The target is mechanosensory abnormality protein 6 (MEC-6) from Caenorhabditis elegans.

Target sequence: DLNKRVYNHTPGPCRVLTDNYKGTAGMTYVESQKRVYITLGYGRAHDLKTKTGIAFYKTNRTDGRSQQEMYDLIEMTINWNGYEYKKEFIPTGIDSYSSSNGRVLLYVINAHPNHQCIHFFQIVESSKLNHRKAICDPSFSSLQDIAVVGPDRLFVTNMAAFGRGWAQILEFSLQTGQGAVYYYDGSKLSTAASSLIAPTGIGYDAKRRILYVGSMIRESIFAYKVAKDTTLELLYEMMLLTSPIGVFVESKTGDIWIAAHPVIHESAWHYTHPENQNIHSPSQILRIRIQEEGNSWVTTEPYANDGATISASSSVVFTDEQMLIGSSFGRLLHCDLTHSYIT

Starting nanobody, numbered sequentially along the chain: QVQLQESGGGLVQAGGSLRLSCAASGFTFSASWMGWYRQAPGKEREFVATITGDSYTHYADSVKGRFTISRDNAKNTVYLQMNSLKPEDTAVYYCAREGYLIGTTGMDVWGQGTQVTVSS

Computed backbone of the complex, before any changes:
């Protein structure tokens, strides 16, 4: 649908937390620390002078900080521990694991155009990351997002087997799929689902043991049951009629938050001209509550924007009546939620 | 059948050392995170140390610097080297495997335990 229009609205007061980074592509919430970790610098592939990294936002509003400090991002220092790293680290997809013993790990996609990897970090001290290892499989051509399901156990989406250019355009135009979900079990990588059409965001509901995978081209979320042996069984499809890019699942309620691109051709145009800050693409956030698995759910739209405030939203986190929206093209938006649309 | 079997416990004087071993079978050991826990009489079980499949370690504050967790993936065995032992270290020590999926109780397989007694 080439003529869709987006009507702006917000769930409450919003503010831009940063406009200084060239991308805030991915986010994950660590409840034990009351922190949202954010990957920075997607635009480095287009500016080469923009630093990349990982930062966090503190969600606790009662920890004694001043009004100005409440919205600060704190950058992480990365200790690569002698890992011989290529010249570019382009962090995008991110997720975390918190053990019952206080250990907190981060898992981060390096979306380097020619050498994609998943990096495993341990959070140490207040703001340091210790690199543990990387997995850099030849099948990694267009990694999008990570869902952690256990200690060093994760699913990752790979959007297209052909990777880029005219072959990818042809693949999507024919609505055929060479995308996959890969599974890492702590030692070996395997294919958990194949022949997928442009898989993007991925999120895990641990209480229900359901993995949600977005399909940009089908404009849907696919729900998979995660068996005890970690194999996937497709349960159903939730049609959204908008292109899901990021998926966040609330740990307590199981509510599903989706960062979506409602006008996909404008998003595609921005991705082909990422350096042009005058090109805007709409940003949309959906919230879904499952009422009966496979049969009924309630969808609300807490946020929508024509792209002037934040273009082509790629990630969303909700916690403590706060919503954060990230974008591969720069800004990081924070909103307070003053209205509940789901009872 | 998934099993964990501890050994190496015993009676030791304060300031002494012991090395505990835990033999594992029935699962892919190298992909699993392992830990040691202990339980003194009348007290709740407490965390001692954990180790990832790639040997990154984490310790409780009460044992940091004195205890060392390690693993030998070729022998499917995890170890706890306990140095500078104190009477308050007296407990039954349990080997455990961390559960593979979020939403478990943390550790999903436990050994029988081995008694460590530190005399003053």

All structures and changes in binding described here are computed from modelled interfaces rather than measured.

The first variant carries Asp54Asn in the binder's CDR2. Asp54 forms a salt bridge with target Arg132 but also lies near the like charge of target Asp152. Predicted binding is far weaker, and the nanobody cannot be placed reliably on the target. The neutral amide would remove both attraction and repulsion, so the result suggests that the salt bridge matters more.

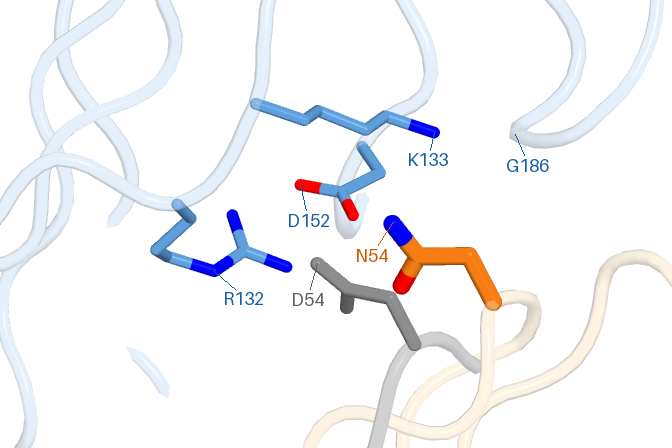
Asp54Asn, with the old side chain in gray, the new one in orange, and target Arg132, Lys133, Asp152 and Gly186 in blue. The close-ups each come from a single predicted structure, whose polar contacts are dashed; the text goes by what most predictions agree on, which may be fewer bonds.

Thr52Glu, also made in the starting design, replaces a CDR2 residue that only grazes target Arg103 and Arg132. The calculation probably disfavors it. Glu52 forms a salt bridge with Arg103, but binder Asp54 loses its bridge to Arg132, and binder Ala31 and Trp33 lose their hydrogen bonds to target Arg153 and Asp152. The new ion pair may cost more than it contributes.

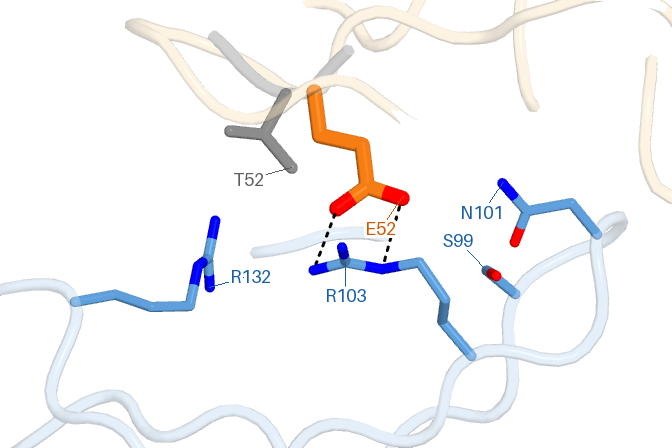
Thr52Glu beside target Ser99, Asn101, Arg103 and Arg132.

The next variant combines Ser30His in CDR1 with Tyr56His in CDR2. Ser30 has no consistent contact, whereas Tyr56 packs against target Arg132, hydrogen-bonds to the backbone of target His131, and uses its own backbone to bond to target Arg103. The pair is predicted to be strongly deleterious, and no dependable complex emerges. Loss of the tyrosine's contacts is a plausible cause, but the two mutations cannot be separated.

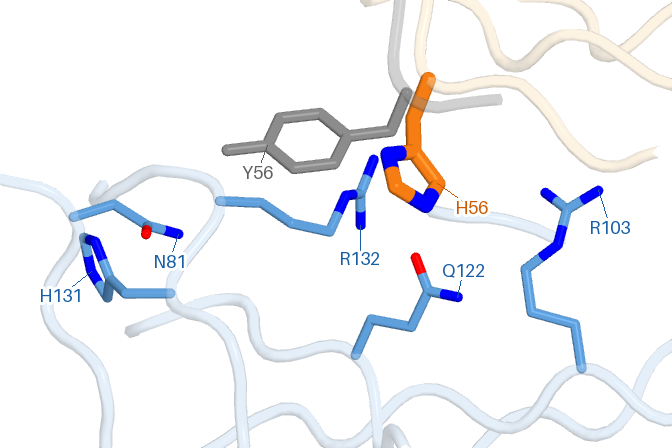
Tyr56His with target Arg103, Gln122, His131 and Arg132.

Ser30His is then paired with Tyr100Phe, which removes the hydroxyl from a CDR3 ring resting against target Arg153. Predicted binding is much weaker than for the starting design, and the binding mode is uncertain. His30 is common to both double mutants, but without a variant carrying it alone, it cannot be assigned the blame.

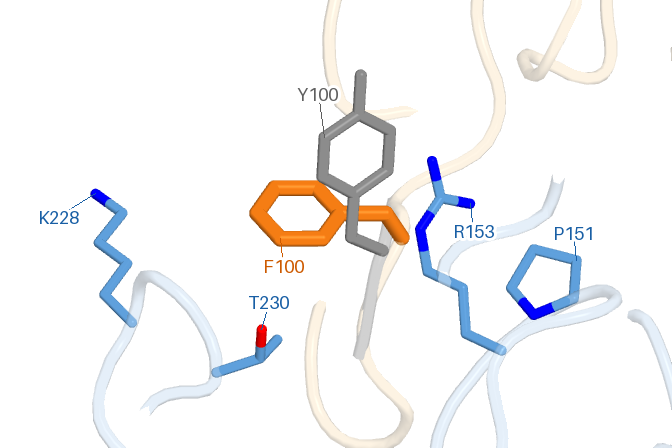
Tyr100Phe near target Pro151, Arg153, Lys228 and Thr230.

Glu98Gln neutralizes a CDR3 residue that hydrogen-bonds to target Tyr97 and lies against both that ring and target Pro151. The mutation is computed to be highly unfavorable, leaving no well-defined interface. Because glutamine is nearly the same size as glutamate, the charge or hydrogen-bonding pattern of the carboxylate is likely to matter.

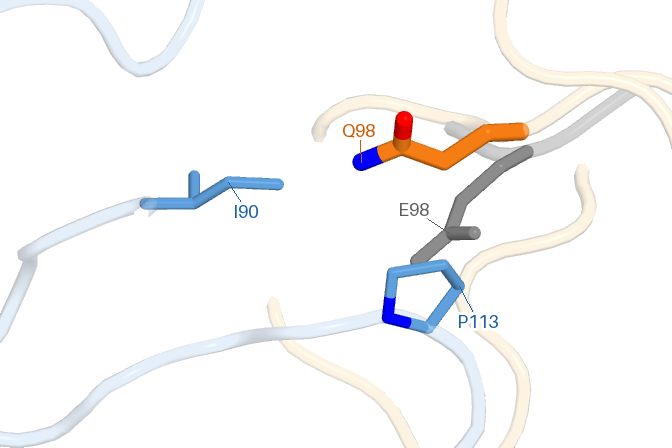
Glu98Gln, with the old binder superimposed on the new pose and target Ile90 and Pro113 drawn.

Thr52Ser removes a methyl group from the starting design, at the residue that lightly touches target Arg103 and Arg132. Predicted binding is stronger, and this variant becomes the best design so far. Ser52 itself only brushes target Arg132 and Asp152, but its neighbors find new packing: binder Trp33 against Arg132, Thr50 against Arg103, and Asp54 against target Lys133. In exchange, Trp33 leaves target Tyr97 and binder His58 leaves target Asn101. The benefit seems indirect, with the smaller residue letting those around it settle.

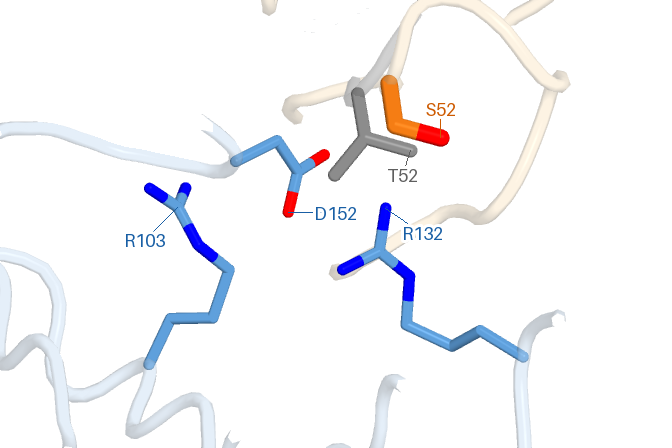
Thr52Ser among target Arg103, Arg132 and Asp152.

On this new background, Ser52Tyr puts an aromatic ring where serine makes only marginal contact with target Arg132 and Asp152. The calculation strongly disfavors it and finds no convincing placement. There is probably too little room for a ring between the loop and the target.

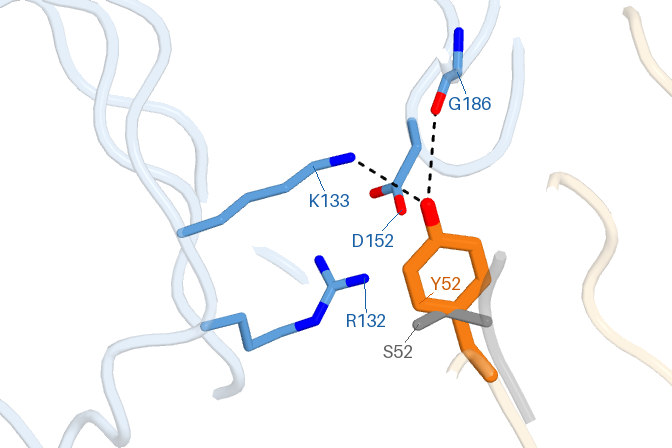
Ser52Tyr with target Arg132, Lys133, Asp152 and Gly186.

Glu98Asp keeps the charge but shortens the side chain by one methylene. In the best design so far, Glu98 forms a salt bridge with target Arg103 in addition to its contacts with target Tyr97 and Pro151. Predicted binding is far weaker, and the complex is too uncertain to inspect. Charge alone appears insufficient, perhaps because aspartate cannot reach the same partners.

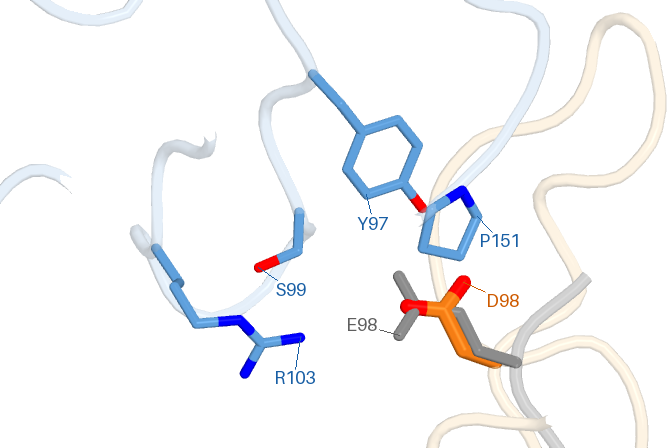
Glu98Asp beside target Tyr97, Ser99, Arg103 and Pro151.

Leu101Met exchanges a branched CDR3 side chain, packed against target Val149, for a more flexible one. The mutation is predicted to be neutral, and leucine is retained. Met101 has no persistent contact, and binder Glu98 loses its packing against target Pro151. However, the backbones of binder Ile102 and Gly103 gain hydrogen bonds to target Arg209 and Val149, and binder His58 packs against target Gln122. These gains and losses may roughly cancel.

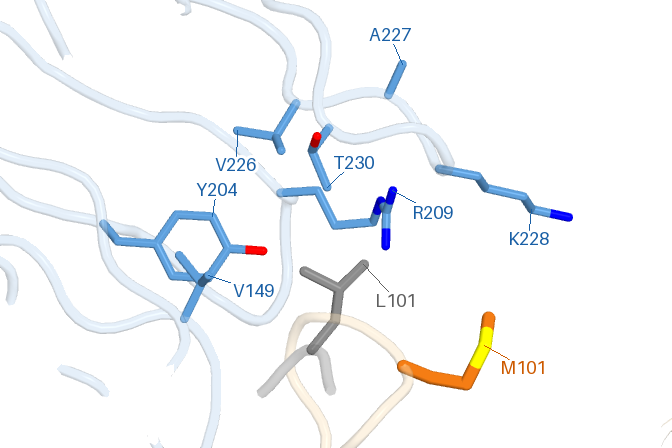
Leu101Met with target Val149, Tyr204, Arg209 and Val226.

His58Trp enlarges a CDR2 ring that lies against target Arg103 and hydrogen-bonds to target Gln122. The mutation is favored by the calculation and is carried forward with Ser52. Trp58 gives up that hydrogen bond but covers target Gly102 as well as Arg103. A broad indole suits flat surfaces such as exposed backbone and arginine side chains, which may explain the gain.

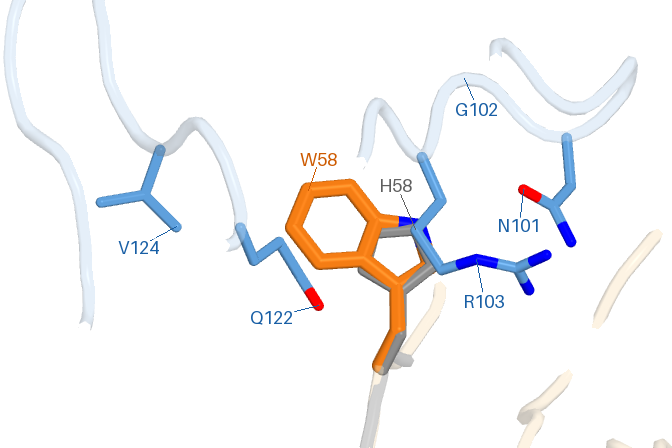
His58Trp near target Asn101, Gly102, Arg103 and Gln122.

Tyr56Phe removes the hydroxyl from a residue whose only contact in the best design so far is packing against target Arg132. Predicted binding is slightly stronger, and the mutation is kept. Phe56 preserves that packing, while binder Glu98 no longer packs against target Tyr97. The hydroxyl seems dispensable here, although the contacts do not explain the small gain.

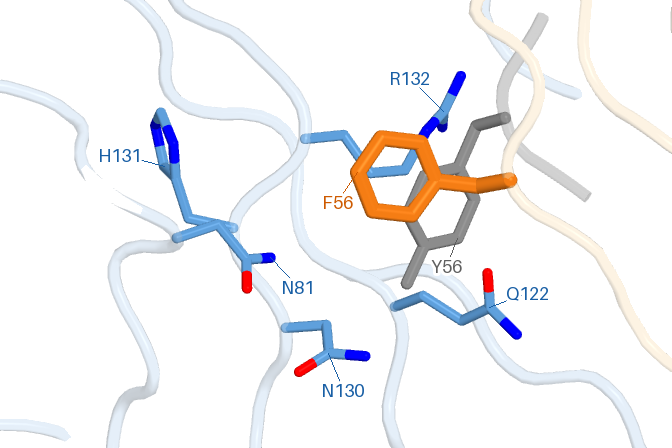
Tyr56Phe with target Gln122, Asn130, His131 and Arg132.

Trp33Lys replaces a CDR1 indole that nestles among target Arg103, Leu105, Arg132 and Pro151 and hydrogen-bonds to target Asp152. It is computed to be very unfavorable, with no trustworthy bound arrangement. Lysine probably cannot fill the same space, and it would bring a positive charge close to the arginines.

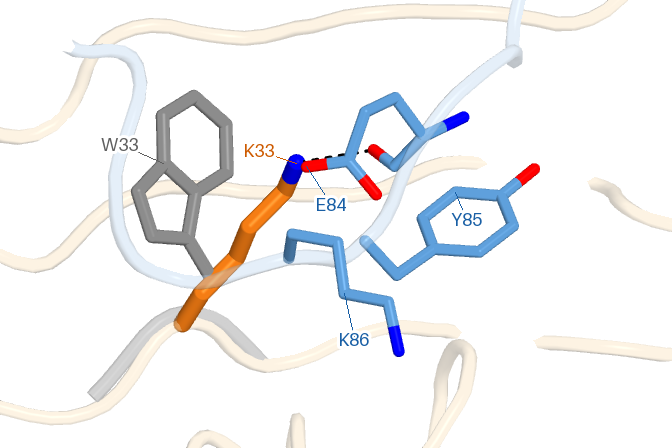
Trp33Lys, with the old binder overlaid on the new pose and target Glu84, Tyr85 and Lys86 drawn.

Phe56Trp extends the binder ring that rests on target Arg132. Predicted binding is essentially unchanged, so phenylalanine stays. Trp56 also reaches target Asn130, and binder Thr50 and Thr105 gain contacts with target Arg103 and Tyr97, respectively. Meanwhile, binder Trp33 shifts its packing from Arg132 to target Asp152, and binder Trp58 loses packing against target Asn101. The larger ring appears to redistribute contacts without net benefit.

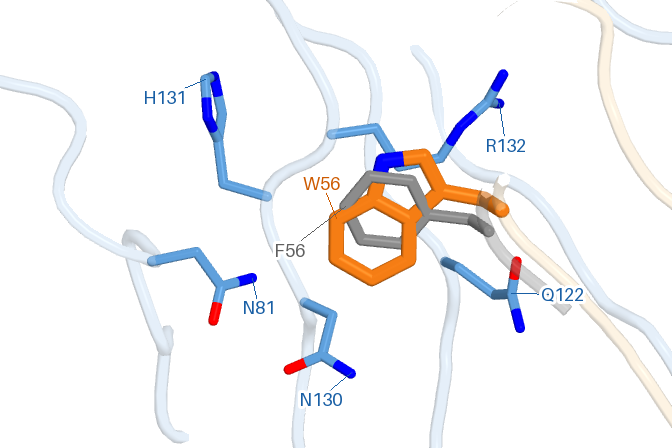
Phe56Trp with target Gln122, Asn130, His131 and Arg132.

Glu98Leu substitutes a hydrocarbon for the binder side chain that pairs with target Arg103 and touches target Pro151. The mutation is predicted to be severely deleterious, and the nanobody has no reliable position. As with glutamine and aspartate, the likely reason is that this site needs a carboxylate held at glutamate's length.

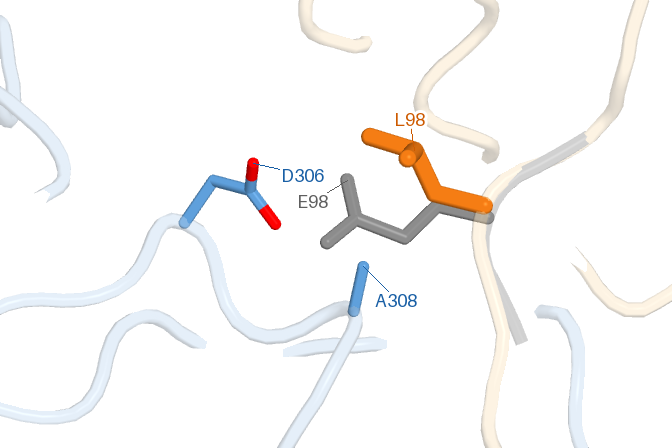
Glu98Leu, with the old binder superimposed on the new pose and target Asp306 and Ala308 drawn.

The best design overall combines Thr52Ser, Tyr56Phe and His58Trp. Its interface is modelled with confidence, and its predicted binding is far stronger than that of the starting design.

Final sequence: QVQLQESGGGLVQAGGSLRLSCAASGFTFSASWMGWYRQAPGKEREFVATISGDSFTWYADSVKGRFTISRDNAKNTVYLQMNSLKPEDTAVYYCAREGYLIGTTGMDVWGQGTQVTVSS

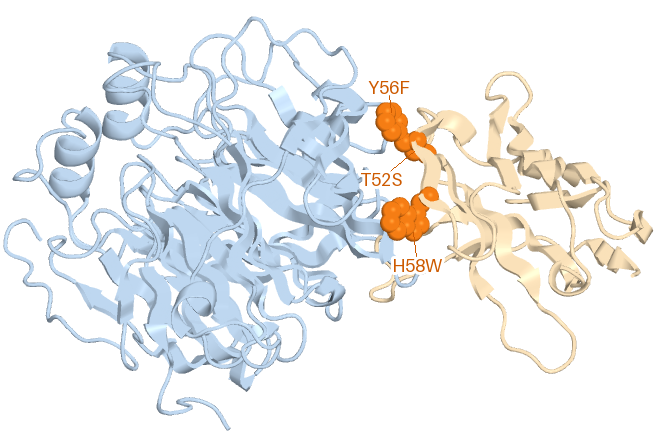
The final complex, with the target in pale blue, the binder in pale orange, and the side chains that differ from the start as orange spheres.

Against MEC-6, the predictions favor a binder that meets target Arg103 and Arg132 with both carboxylates and aromatic rings. Binder Glu98 and Asp54 supply the salt bridges, Trp33 lies against both arginines, and Trp58 covers the target from Asn101 to Arg103. At binder position 56, phenylalanine suffices and tryptophan adds no clear benefit, while position 52 does best with a small serine. Binder Ala31 and Tyr100 contact target Arg153, though neither is tested alone, and Leu101 sits against target Val149 and Val226, with methionine tolerated in its place. The predictions argue against neutralizing either acid, shortening Glu98, replacing Trp33 with lysine, or crowding position 52.